The starting design was a nanobody modeled against a STAS/SEC14 domain-containing protein from Marixanthomonas. Its CDR3 lay between a target loop and a helix, while CDR2 and the framework covered the helix's aromatic side chains. All structures and effects on binding here were computed, and none was tested by experiment. Both chains are numbered sequentially, without an antibody scheme.

Target: MLSPEPILVELEFGTLEIHENCVISTINEGILFDKEERKKMYEVFEKYFEGKPFIYISNRKNDYTVNPTSYLQEDHFSNHLVGMAVLCYSQSSYDNALFEKQFYKRAFNVFYTVEACKLWAKEILHNKN

Starting design: QVQLQESGGGLVQAGGSLRLSCAASGNTFSIFAMGWYRQAPGKEREFVAGIVRDVTAYADSVKGRFTISRDNAKNTVYLQMNSLKPEDTAVYYCAARLLGKNALYWGQGTQVTVSS

In silico complex, binder last:
């Protein structure tokens, strides 16, 4: 049985909303999101999505830096992360997410609404099996 | 706050080479990553190459033909384009990613035209 509200997890660098088949991050202003931050975040993913496929949704509400080379180590941190959606609020942020995409090996898309992110997540998870 | 100026575009015969340059000025200490995009007439702007620290990435259509590099002393990134094809004809844009921003900043673009 699903909770009607998501589980909220606070990290030193941001907040995660845990849903049935996806997780939404909001990273704090000014953070450099690099491999150490990704490792800590993926440890939370493993706790809540153990054995279940899921989609990561990055909510780009705040300005921070993603080091996309951290994505090159994706296989070491989570076996069930199917793909990633980036939620953007401007064309410039959208274009930046497309730059990040070039370093990501799994499914990756960029959207302007959380509803589009969730719809895409359902589609990708359905196609996984 | 950061200005990007492209140069090196032009007309070149298929099979030829060009080197594009993008000089950054202003608050260049905040530049985290740089790259190149291109836009052909009637098409969407597409990624060509990017560099973050020492790590590079390339669009599949240019791998093995194009090389991105940078000269930190000159705050300049380069795109060496070899074995050029008519399909490479586009306006090439330099882009920069600044620390603490979820955004790309763009240059004005430089035209590359590859004739048959």
């Amino acid at each position: 049985m699903l909770s009607p509200e998501p589980i909220l997890v606070e990290l030193e660098f941001g907040t995660l909303e845990i849903h049935e088949n996806c997780v939404i991050s909001t990273i704090n202003e000014g953070i450099l999101f690099d491999k150490e931050e990704r490792k800590k975040m993926y440890e939370v993913f493993e706790k809540y999505f153990e054995g279940k496929p899921f989609i990561y949704i990055s909510n780009r509400k705040n300005d921070y830096t993603v080091n996309p080379t951290s994505y090159l180590q994706e296989d070491h941190f989570s076996n069930h992360l199917v793909g990633m959606a980036v939620l953007c609020y401007s064309q410039s942020s959208y274009d930046n997410a497309l730059f990040e995409k070039q370093f990501y090996k799994r499914a990756f898309n960029v959207f302007y609404t959380v509803e589009a992110c969730k719809l895409w997540a359902k589609e990708i998870l359905h196609n996984k099996n | 706050q950061v200005q990007l100026q492209e140069s090196g575009g032009g007309l070149v015969q298929a099979g030829g080479s060009l080197r594009l340059s993008c000089a950054a000025s202003g608050n260049t200490f905040s530049i985290f990553a740089m790259g190149w995009y291109r836009q052909a007439p009637g098409k969407e702007r597409e990624f060509v190459a990017g560099i973050v620290r020492d790590v590079t990435a390339y669009a599949d259509s240019v791998k093995g033909r194009f090389t991105i590099s940078r000269d930190n002393a000159k705050n300049t990134v380069y795109l060496q384009m070899n074995s050029l094809k008519p399909e490479d004809t586009a306006v090439y844009y330099c882009a920069a990613r600044l620390l603490g921003k979820n955004a790309l900043y763009w240059g004005q673009g430089t035209q590359v035209t590859v004739s048959s």

The first variant was R53Q+V55L, in CDR2, where R53 formed a salt bridge with target D34 and V55 rested on target T69 and F103. The pair was a predicted non-event for binding. Q53 hydrogen-bonded to target T69 and L55 kept valine's partners, so the salt bridge seemed replaceable. The starting sequence remained the working design.

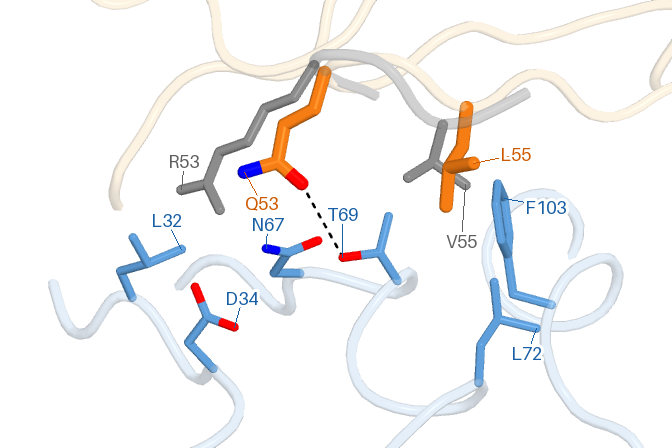
R53Q+V55L near target D34, T69 and F103, with old side chains gray, new ones orange and target residues blue. Throughout, dashed lines are the polar contacts of just the one model drawn; the text counts only contacts that most of the models share.

G35I+L99T changed a CDR1 glycine that grazed target F99 and a CDR3 leucine that grazed target T65. Binding-wise, the variant was predicted to be unchanged, and it was set aside. I35 packed against target F99, but binder V52 lost target F103, perhaps offsetting the gain.

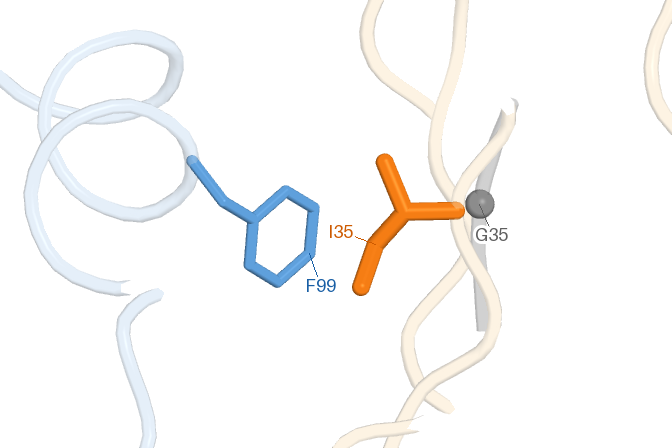
G35I beside target F99.

A103F+L104I altered CDR3, where both residues met target S92 and L104 also lay against target D95 and N96. The model indicated essentially unaltered binding, so neither edit was kept. Binder F103 made a backbone hydrogen bond to target N96, and I104 retained the packing without the bonds to target S92, apparently an even trade.

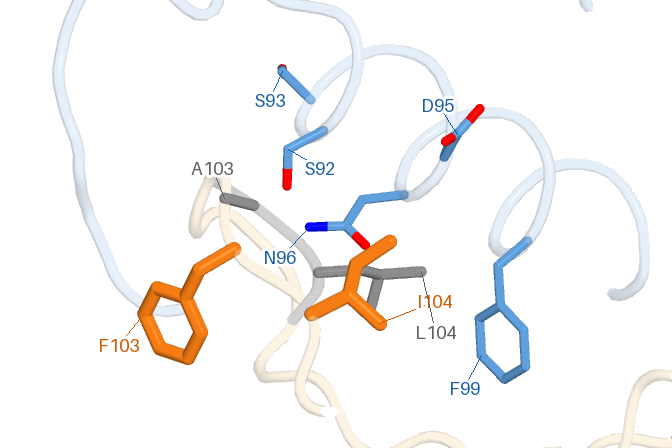
A103F+L104I near target S92, D95 and N96.

In V55L+R97T, the valine lay on target T69 and F103. The CDR3 arginine contacted target Y64, T65 and N96 and formed a salt bridge with E100. For this binder, the pair was predicted to help binding, and it entered the working design. The pose shifted: L55 reached target L72, while T97 and framework Y37 packed on target F99. A shorter residue at 97 may have let the binder settle around that ring, though the effect of R97T alone was unknown.

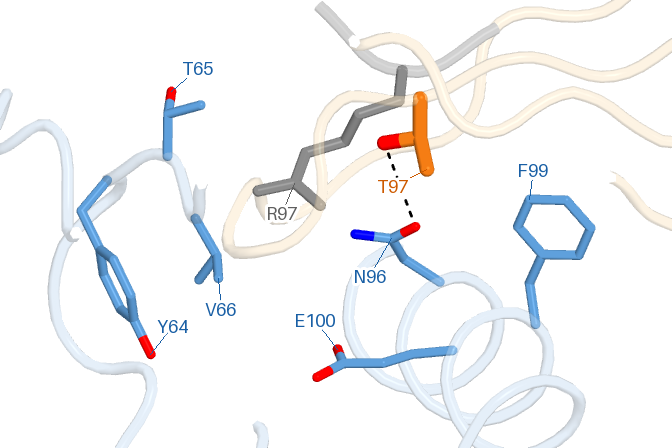
R97T among target Y64, N96, F99 and E100.

G35R+R53E replaced the glycine near target F99 and an arginine that now touched target P68 and hydrogen-bonded to N67 and T69. The result was a computed loss for binding. R35 bonded to target N96, but the pose moved and binder A33 and Y37 left target F99. E53 also approached the like-charged target D34, so crowding and repulsion were both plausible causes.

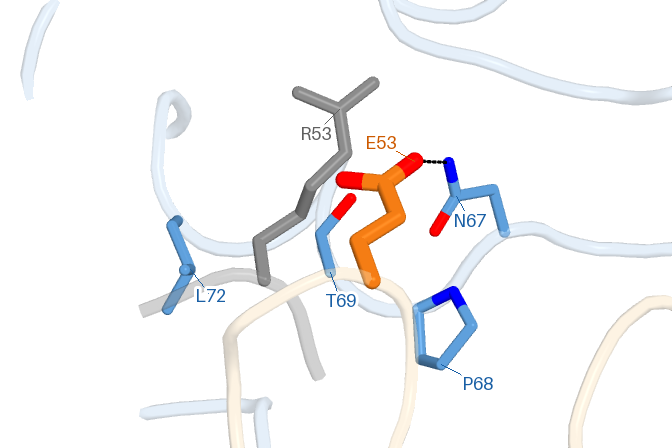
R53E near target N67, P68 and T69.

G50I+L98F+L99S came next. G50 in CDR2 skimmed target F99 and F103, L98 lay on target T65, and L99 touched target Y71 and E100 and shared a backbone bond with V66. Predicted binding was severely impaired. I50 packed on both target rings, but the pose shifted, F98 and S99 only brushed target T65, and L55 lost its partners. The added bulk may have displaced more than it supplied.

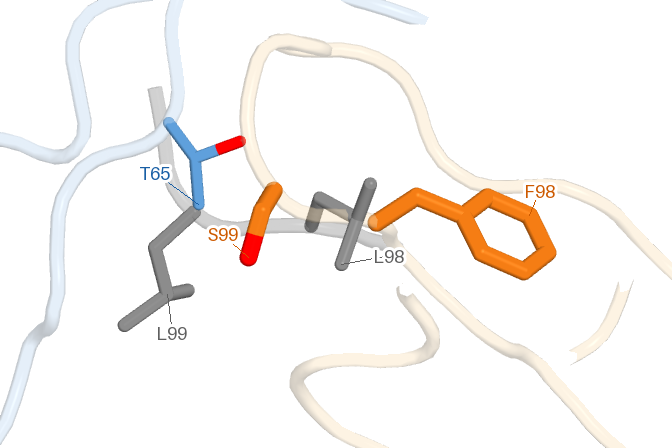
L98F+L99S near target T65, with the old binder laid onto the new pose.

A33V+L99H changed a CDR1 alanine resting on target F99 and the same leucine, which spanned target V66, Y71 and E100. The model reported weaker binding. V33 added target F103, but H99 exchanged the leucine's partners for target L32, and T97 lost its bond to target N96. Disturbance of CDR3 probably outweighed the new packing.

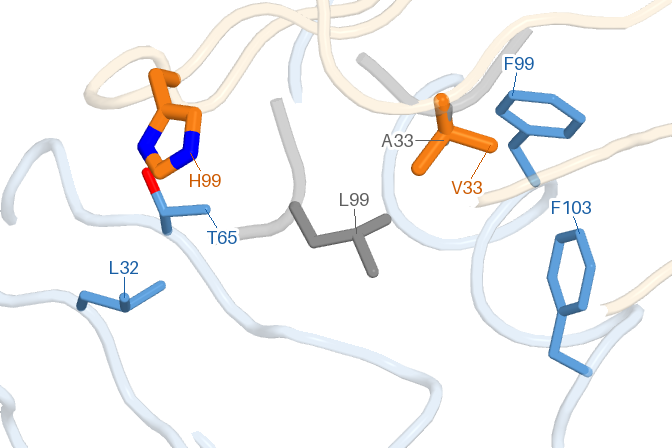
A33V+L99H near target L32, F99 and F103, with the old binder laid onto the new pose.

R53K+N102D replaced the arginine beside target N67, P68 and T69 and a CDR3 asparagine bonded to target D63, S92 and S93. These edits helped predicted binding and were carried forward. K53 rested on target T69, D102 accepted hydrogen bonds from target S90 and S92, and binder K101 formed a salt bridge with target D63. Serine hydroxyls suit a carboxylate, which might explain the gain, although the lysine edit could have contributed.

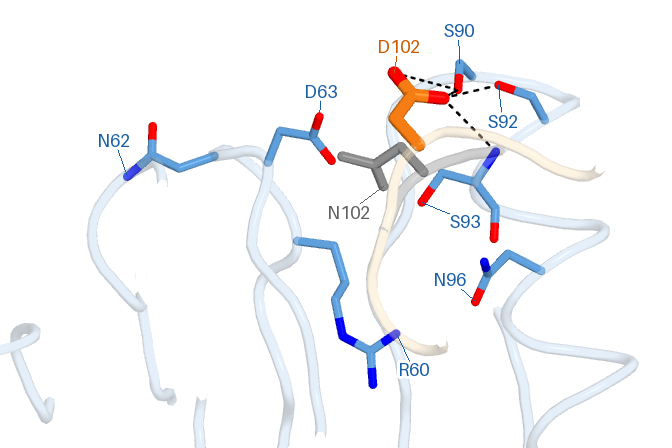
N102D among target D63, S90, S92 and S93.

In D54E+A57I+D102N, CDR2's D54 had no lasting contact, A57 touched target Q102 and F103, and D102 held the target serines. Together the edits were a predicted loss for binding. E54 reached target L72, I57 touched only target F103, and N102 bonded to target R60, D63 and S93. The K101 salt bridge and two CDR3 backbone bonds to target N96 disappeared, a possible cost.

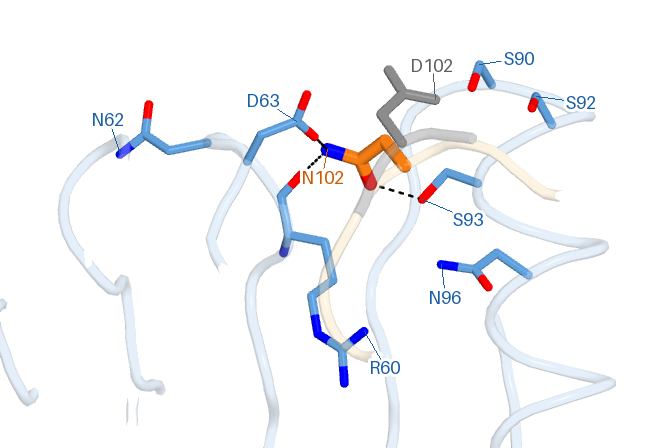
D102N near target R60, D63, S90 and S93.

F29S+A57I+D102N repeated two of those edits, at the alanine on target Q102 and F103 and the aspartate among the target serines, and changed CDR1's F29, which had no stable contact. Computed binding improved, and this became the working design. In a shifted pose, binder F32 regained its starting contacts with target L32, T65 and N67, and N102 bonded to target R60, N62, D63 and S93. S29 made no steady contact either. The contrast with the preceding variant pointed to an indirect effect of F29S, the absence of D54E, or both.

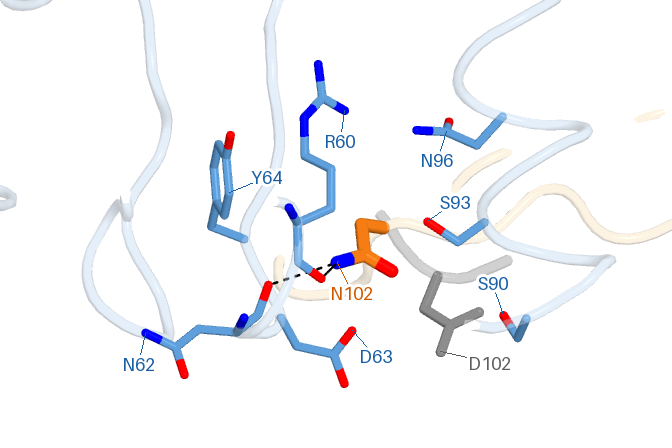
D102N near target R60, N62, D63 and S93.

F32A+L104G removed the ring lying on target L32, T65 and N67 and the leucine covering target D95 and N96. The model gave greatly impaired binding. A32 made no lasting contact, and G104 kept only its backbone bonds to target S92. Those bonds apparently could not compensate for the packing lost at the two sites.

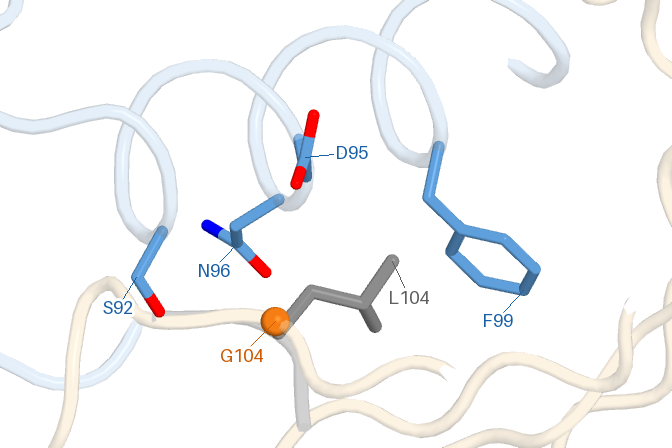
L104G near target S92, D95 and N96.

K101L+A103Y changed the lysine paired with target D63 and the alanine against target S92. The pair was predicted to hinder binding greatly. L101 touched target D63 without balancing its charge, and Y103 lay on target S92 and S93. Between the edits, N102 lost bonds to target R60, D63 and S93, suggesting that this polar site accommodated greasy bulk poorly.

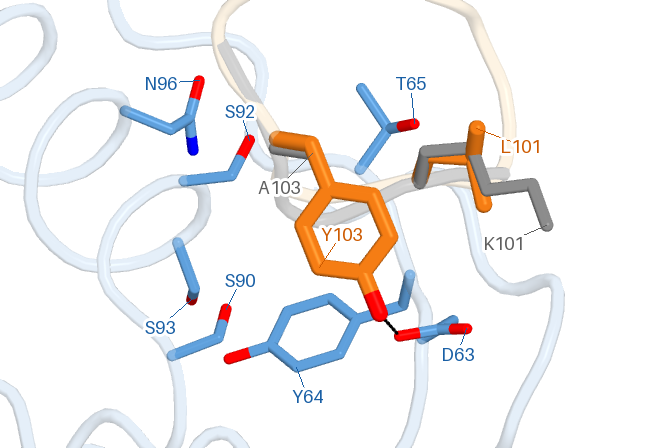
K101L+A103Y near target D63, S92 and S93.

L55V+I57A+T97K changed L55 on target T69 and L72, I57 on target F103, and T97, by now only grazing target N96 and F99. This was a loss for modeled binding. V55 and A57 recovered their starting contacts, and K97 bonded to target V66 and N96 and paired with E100. However, Y37 stopped packing on target F99 and N102 lost bonds. As with arginine, a long cation at 97 may have come at the expense of fit elsewhere.

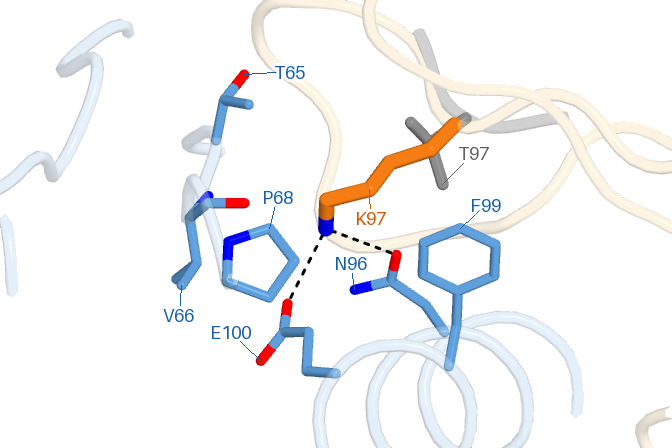
T97K near target V66, N96, F99 and E100.

In L99T+G100L, the leucine skimmed target L32 and T65, and the glycine's backbone bonded to target T65. Predicted binding was impaired. L100 kept that bond and reached target G30, but F32 lost target L32, and N102 lost bonds to target R60 and S93. Glycine's small size or flexibility may have suited this stretch of CDR3.

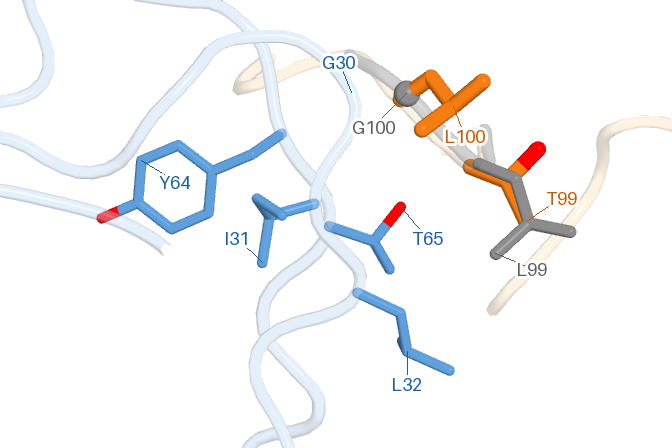
L99T+G100L near target G30, L32 and T65.

A33P+G100L+L104F changed the alanine on target F99, the glycine bonded to target T65, and the leucine on target S92, D95 and N96. The model showed far weaker binding. P33 still touched target F99, F104 reached it too, and L100 met target G30 and L32. Yet backbone bonds to target N62, S92 and S93 were lost, so the larger side chains may have distorted CDR3.

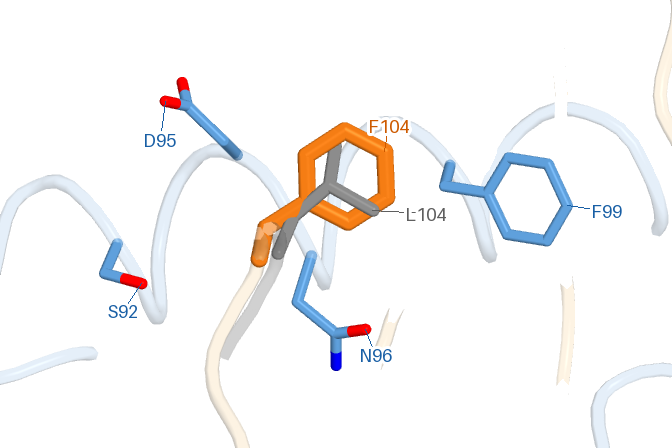
L104F near target S92, D95, N96 and F99.

V52F+L55M altered CDR2, where V52 touched target T69, F99 and F103, and L55 touched target T69 and L72. These edits strongly hindered predicted binding. F52 lay on target N67 and T69, away from both rings, and M55 retained only target T69. Compact, branched side chains seemed to fit this hydrophobic patch better.

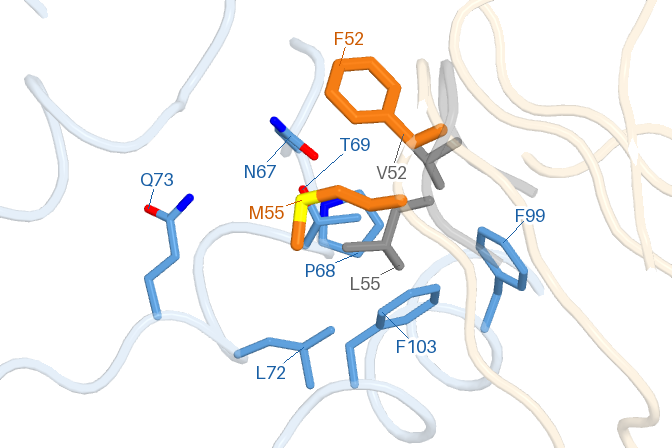
V52F+L55M near target N67, T69, L72, F99 and F103.

The best design overall carried F29S+R53K+V55L+A57I+R97T, with position 102 returned to asparagine. Its modeled interface was confident, and its predicted binding was far better than the start's.

Final design: QVQLQESGGGLVQAGGSLRLSCAASGNTSSIFAMGWYRQAPGKEREFVAGIVKDLTIYADSVKGRFTISRDNAKNTVYLQMNSLKPEDTAVYYCAATLLGKNALYWGQGTQVTVSS

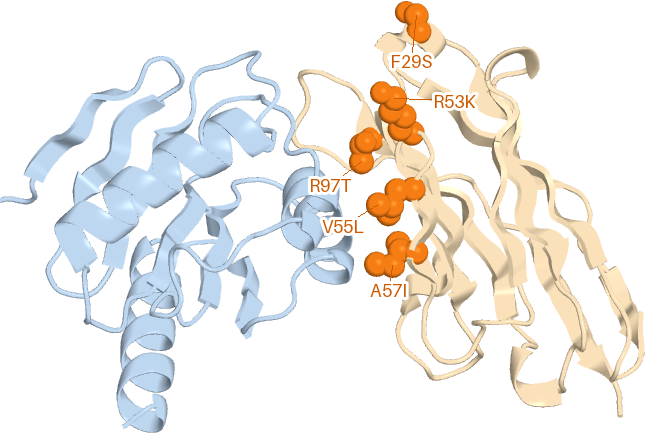
The final complex, with the target pale blue, the binder pale orange and side chains differing from the start as orange spheres.

The predictions favored close hydrophobic cover of target F99, F103 and L72, supplied by binder A33, Y37, F47, V52, L55 and I57. Binder F32 lay on target L32, T65 and N67, while L104 and W106 covered the helix around target D95. The polar site around target D63 and S93 suited a cation at binder 101 and asparagine or aspartate at 102, depending on the other edits, flanked by small G100 and A103. At binder 97, threonine featured in better designs than arginine or lysine did, despite their salt bridges.

Since edits came in groups, the warnings remained inferences. The predictions argued against an acid at binder 53, large residues at 50, 52, 100 and 104, and stripping the side chains from 32 and 104. Added contacts seldom paid when the aromatic packing or the hydrogen bonds of CDR3 were disturbed.